Substitutions in a minibinder against an immunity protein 35 domain-containing protein

The target was an immunity protein 35 domain-containing protein from Stappiaceae.

Target sequence: MVLISTDEARSIAQQQIDRWNLEHRLQAERLDINWIEISLYQAPIAEGSYGWVFAYQSVDYLKSGHFSDMLAGNAPLLVERTSGKLITLGTAYSVETYIENLEKRGDPYSFDDSAS

Starting minibinder sequence: GVTVYVYVISGGPDNKSFTLTVDEDDTIKDVLDKVLEKLKEEFGLKDIKKKDIPAHIKLGPNLFVKIDEKLKKLTISELRKHLDDNPVEIQVVV

Predicted structure:
Amino acid sequence: MVLISTDEARSIAQQQIDRWNLEHRLQAERLDINWIEISLYQAPIAEGSYGWVFAYQSVDYLKSGHFSDMLAGNAPLLVERTSGKLITLGTAYSVETYIENLEKRGDPYSFDDSAS
Amino acid sequence: GVTVYVYVISGGPDNKSFTLTVDEDDTIKDVLDKVLEKLKEEFGLKDIKKKDIPAHIKLGPNLFVKIDEKLKKLTISELRKHLDDNPVEIQVVV
């Protein structure tokens, strides 16, 4: 089992952000729409034995701090420590809930079905 | 009708969300007007002028677009051609 570093994890997340920005810019040019560029926060918002969670926001918000530039629905990226696997988290639950699922059941989207 | 998911960014601790059912022939402008009506009803914002409410639309899991005057003229049916099977999601700042 090979453990990756925080710098390697951030690079993995950054590559995904770069791919999204490029794909979205090209799509926006084709549609003639005003797309919003995104960027990672410098530091992860959570870290543990599972890996790291990196948040992102609009570039404009990161520069301005104005709520009018702020995004919602921008679920963070989880990078697993042991594999480097990148997982886009959802918006329906807290980051803590997704992490708990991952730690207890091996998958951020694996919820307890006992209630059904 | 078409379900539109609305996220409200208020700058406070309580962000809100709700859904609207709209017609495919509604423009994004029409949808924003409906969002404003719902905000007045739900948040008690009856006296707030909303001519230029900051708003963004989500076209994919991670694609965010500012709603400008050009985009306001698109119908929901025209917008959905670019969403594949993703939902219509709108973000407003109050």

All structures and binding effects described here were computed, and none is an experimental measurement.

The first mutant carried N62H, and its predicted binding was about the same as that of the starting design, which served as the reference. In a binder loop, N62 had rested against target W20, with a hydrogen bond to Y56 and another from its backbone to H24. Histidine kept the W20 contact and the backbone bond, and traded the Y56 bond for bonds to target W20 and E23. One set of polar interactions apparently compensated for the other, and N62 was retained.

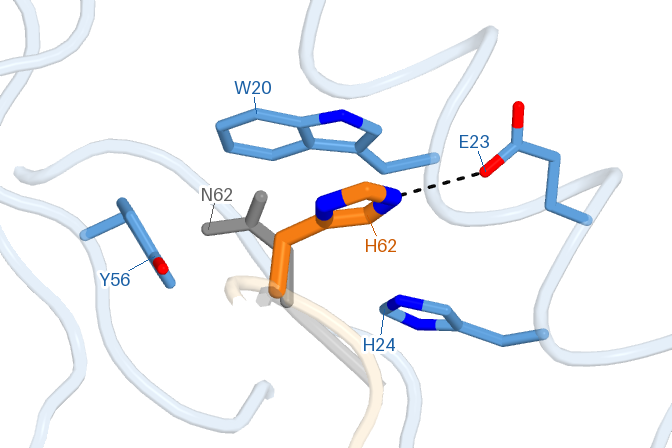
N62H beside target W20, E23, H24 and Y56, with the old side chain in gray, the new one in orange and target residues in blue. Here and below, any dashes link polar atoms that lie close in one sampled model; some don't hold up in repeat predictions, and the text doesn't count them.

L63A, in the binder's fourth strand, left predicted binding essentially unchanged. Leucine had lain against H24 on a target helix, and the much smaller alanine still reached that residue. This suggested that leucine's additional carbons contributed little. The substitution was not kept.

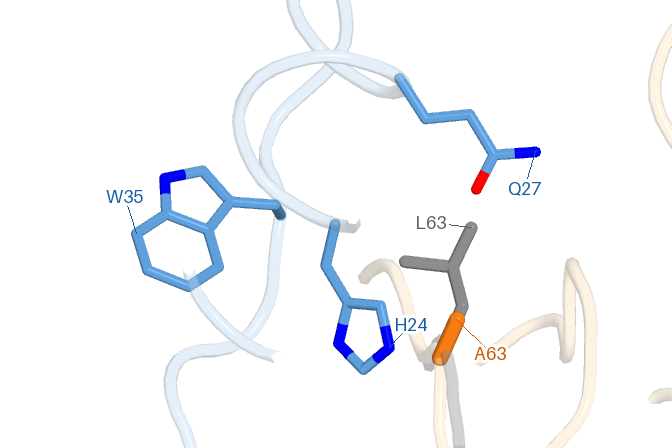
L63A with target H24, Q27 and W35.

With F64N, in the same strand, predicted binding was weaker. Binder F64 had formed a backbone-to-backbone hydrogen bond with target I36 and nestled among I36, L71, G73 and N74. The mutant could not be placed on the target with confidence, so its contacts could not be assessed. A small polar amide was probably a poor replacement for an aromatic ring against the nonpolar side chains of I36 and L71.

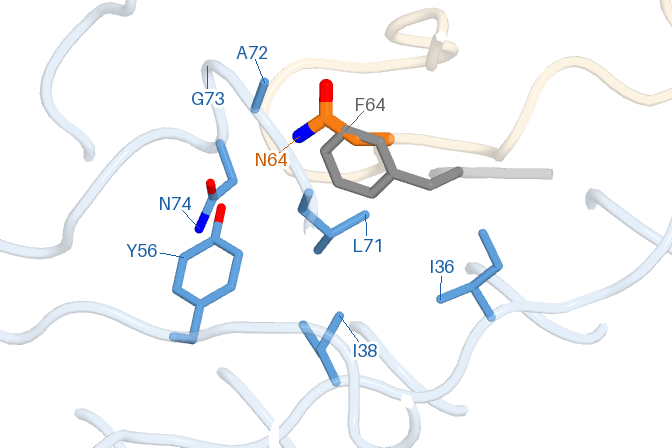
F64N with target I36, I38, Y56, L71, A72, G73 and N74.

The calculation disfavored K70L, in the binder's second helix. K70 had made a salt bridge with D32 in a target loop, an interaction that uncharged leucine cannot form. The mutant gave no reliable bound structure, so loss of the charge pair was a plausible but unconfirmed explanation. The starting design remained the reference.

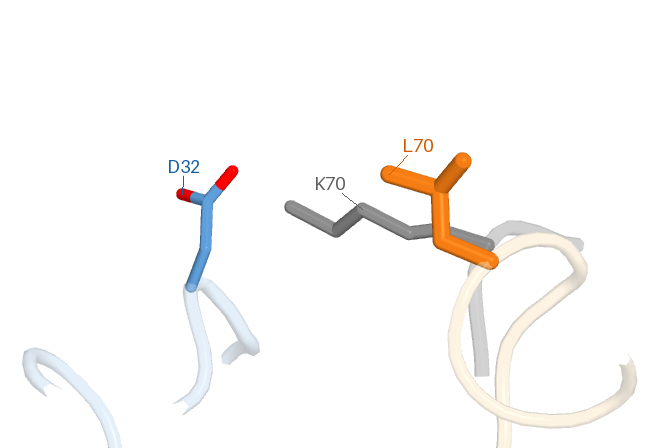
K70L with target D32.

L63F made predicted binding much stronger. Whereas leucine had touched only target H24, phenylalanine lay against both H24 and Q27, about one turn apart on the same helix. A broad, flat ring can cover a histidine ring and the hydrocarbon portion of a glutamine, and this wider coverage likely accounted for the gain. The L63F mutant became the reference.

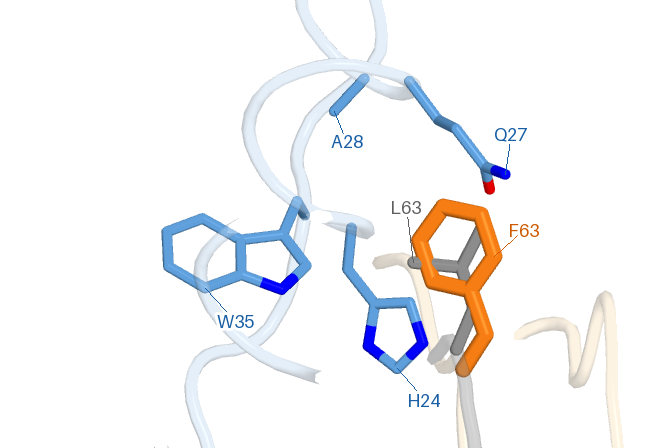
L63F with target H24, Q27, A28 and W35.

Introducing H82F into this reference had no clear effect on predicted binding. H82, in a binder loop, had been in contact with target L31, and phenylalanine made the same contact. Either ring seemed able to sit against the leucine, and the more hydrophobic one found no additional partner. Histidine was retained.

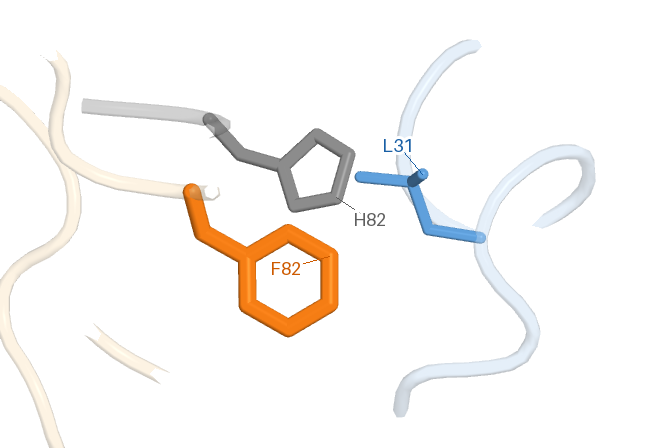
H82F with target L31.

F63Q was disfavored by the calculation. Glutamine remained against target H24 but replaced the ring's packing contact with Q27 by a hydrogen bond to that residue. A hydrogen bond at a protein surface competes with water, and this one evidently did not make up for the lost aromatic surface. F63 stayed in the reference.

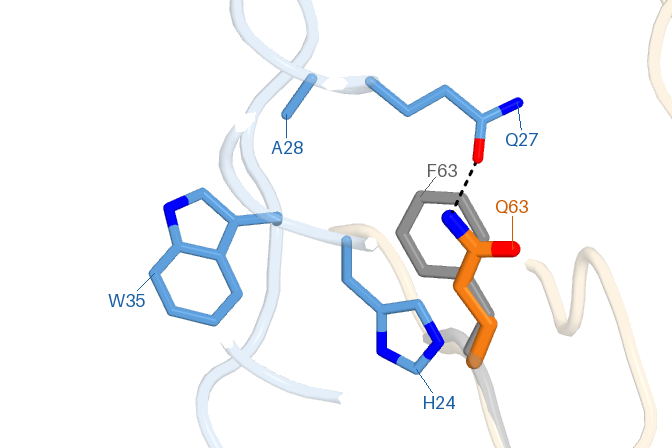
F63Q with target H24, Q27, A28 and W35.

For I9K, in the binder's first strand, predicted binding was comparable to that of the reference. Isoleucine had contacted M70 and A72 in a target loop, whereas lysine contacted only A72. Elsewhere, binder Q91 lost its hydrogen bond to the backbone of target A72 and binder V93 lost contact with S68, while binder V65 gained contact with target W35. These changes may have offset one another, and the substitution was not carried forward.

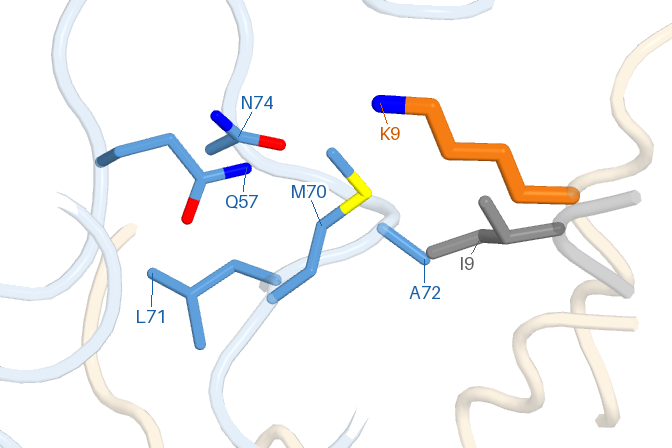
I9K with target Q57, M70, L71, A72 and N74, the earlier binder superimposed on the mutant's pose.

Predicted binding was much weaker with F63V. The phenylalanine had spanned target H24 and Q27, and the valine mutant yielded no trustworthy placement from which to read new contacts. Valine is hydrophobic and well suited to strands, but it is short and branches close to the backbone, so it probably could not cover the same surface. Size alone was an incomplete explanation, since alanine had performed like leucine here.

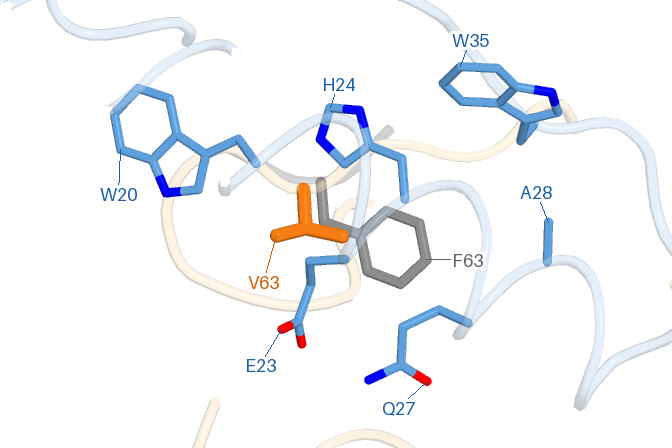
F63V with target W20, E23, H24, Q27, A28 and W35.

S10A, in the loop after the binder's first strand, was favored by the calculation. Serine had made no consistent contact with the target, and alanine only grazed target F67. Elsewhere, binder H56 gained contact with target L71 and binder V65 with W35, while binder I9 lost contact with M70. The marginal contact at position 10 hardly explained the gain, which may instead have come from a small change in how the binder was seated. The mutant, L63F+S10A relative to the start, became the reference.

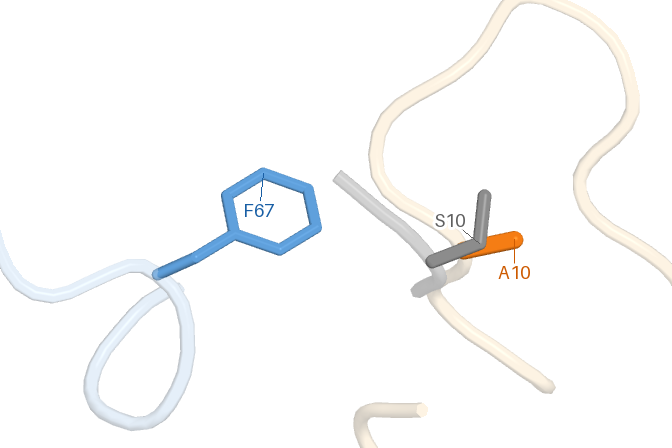
S10A with target F67.

H82F was tested on the new reference and gave weaker predicted binding. In this background, binder H82 both touched target L31 and made a hydrogen bond from its backbone to Q27. Phenylalanine kept only the L31 contact. Binder N62 also lost its hydrogen bonds to target H24, and binder H56 lost contact with L71. New contacts from binder I9 to target M70 and F64 to Y56, and a hydrogen bond from H56 to the backbone of S68, evidently did not compensate. The previously neutral substitution thus appeared to disturb interactions present in this reference, and it was not kept.

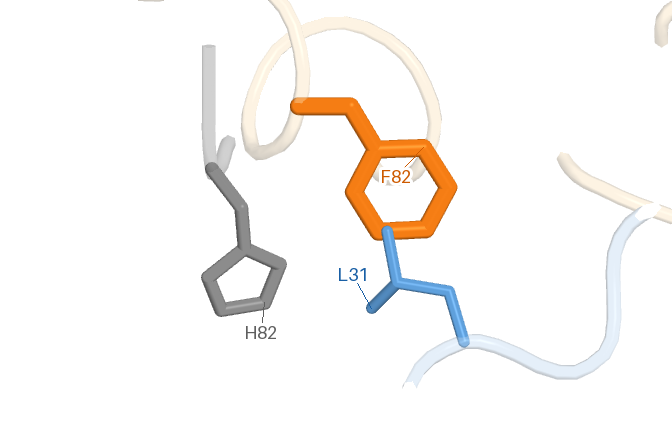
H82F with target L31, the earlier binder superimposed on the mutant's pose.

I9K was also retested, and the calculation disfavored it. Binder I9 now lay against target F67 and A72, whereas lysine contacted M70 and A72. Binder H56 lost contact with target L71, and binder N62 lost side-chain interactions with H24 while gaining a hydrogen bond to Y56. Binder F64 picked up contacts with target Y56 and G73. Lysine may have cost more here than before because isoleucine now had a nonpolar contact with F67 to lose, although the wider rearrangement could also have contributed.

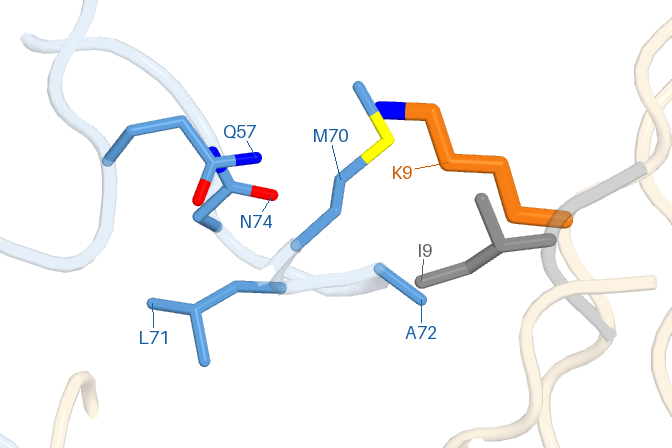
I9K with target Q57, M70, L71, A72 and N74, the earlier binder superimposed on the mutant's pose.

P54Y, in a binder loop, weakened predicted binding. Proline and tyrosine both sat against target S68, so the contacts did not explain the difference. Proline restricts the backbone and may have held the loop in a useful shape, while the larger tyrosine gained no new partner. P54 was retained.

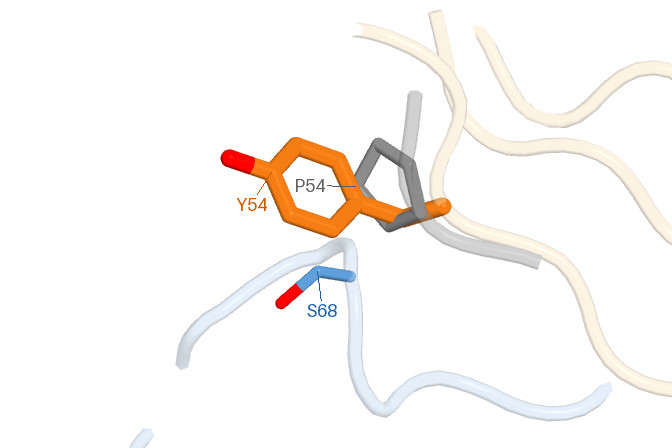
P54Y with target S68.

The G11P mutant had weaker predicted binding than the reference. Glycine, in the binder loop next to A10, had only brushed target F67. Proline made fuller contact with that ring, and binder I9 gained contacts with target M70 and L71. The added contacts did not account for the outcome. Glycine can adopt backbone angles that are closed to proline, so strain in the loop was one possible cause.

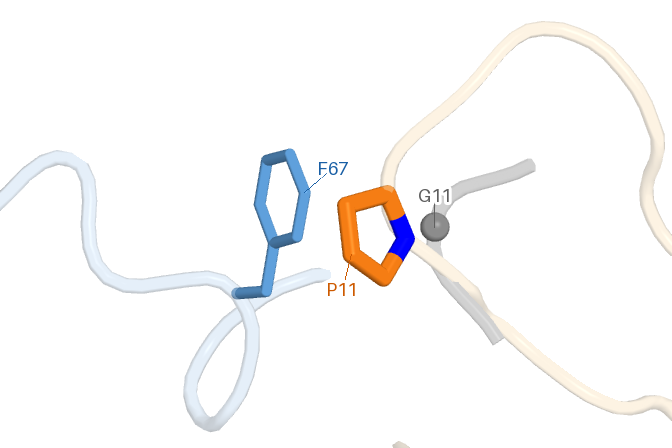
G11P with target F67.

F63K was strongly disfavored by the calculation. Lysine kept the contact with target H24 but, unlike phenylalanine, did not engage Q27. Binder Y7, H56 and V65 lost their respective contacts with target A72, L71 and W35, while binder I9 gained M70 and V65 gained N34. A flexible, charged chain seemed unable to stand in for the flat ring, and the effects extended across the interface.

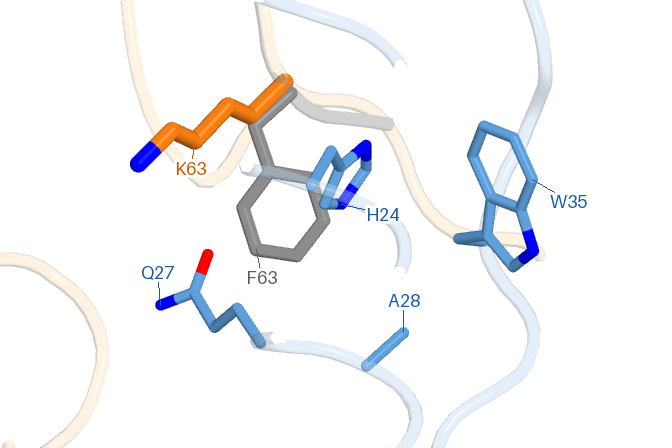
F63K with target H24, Q27, A28 and W35.

With F64K, predicted binding was far weaker. Phenylalanine had contacted target I36 and L71 and paired its backbone with that of I36. Lysine kept the L71 contact and formed hydrogen bonds to target N74 and the backbone of G73, but lost both interactions with I36. Binder H56 also lost contact with I36, binder K58 lost its bond to the G73 backbone, and binder N62 lost a bond to H24, while binder D68 gained one to target N34. As with F64N, a polar side chain appeared ill suited to this hydrophobic site, even with new hydrogen bonds available.

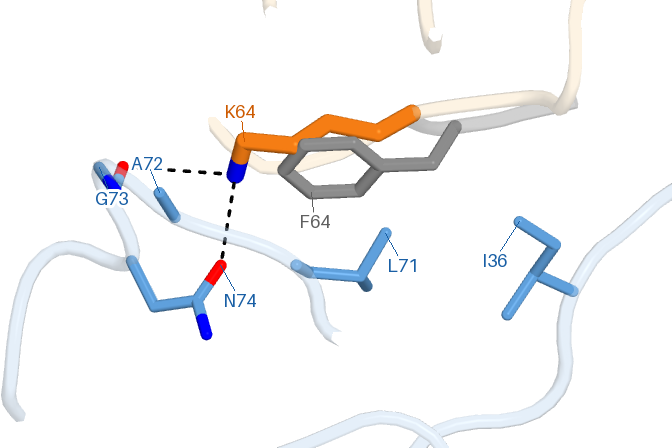
F64K with target I36, L71, A72, G73 and N74.

The best design overall was L63F+S10A. Its predicted binding was much stronger than that of the starting design, and its interface was modelled with confidence.

Final minibinder sequence: GVTVYVYVIAGGPDNKSFTLTVDEDDTIKDVLDKVLEKLKEEFGLKDIKKKDIPAHIKLGPNFFVKIDEKLKKLTISELRKHLDDNPVEIQVVV

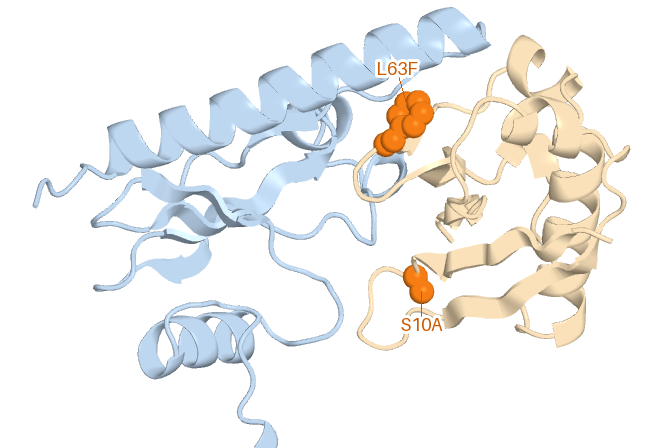
The final complex, with the target in pale blue, the binder in pale orange and the side chains changed by L63F+S10A as orange spheres.

Taken together, the predictions favored a binder with adjacent aromatic residues in its fourth strand: F63 across target H24 and Q27, and F64 against target I36 and L71. Around them, the backbones of binder F64 and K66 paired with target I36 and N34, and binder V65 contacted I33 and W35. Binder K70 and K66 supplied positive charges opposite target D32 and D60, though only K70 was tested. Along the target segment from F67 to G73, the favored design placed Y7, I9, P54, H56 and V93 in close contact, with K58 and Q91 bonding to the target backbone; of these, only I9 and P54 were varied. The calculations also favored alanine over serine at binder position 10, and accepted either asparagine or histidine at position 62 in the starting design.

The predictions argued against glutamine, valine or lysine in place of binder F63, polar or charged residues in place of F64, and leucine in place of K70. They also supported keeping G11 and P54, possibly for loop shape, and I9 and H82, whose replacements were neutral in one background but disfavored in the final one. For this target, the calculations favored aromatic coverage at binder positions 63 and 64 over new hydrogen bonds from those side chains.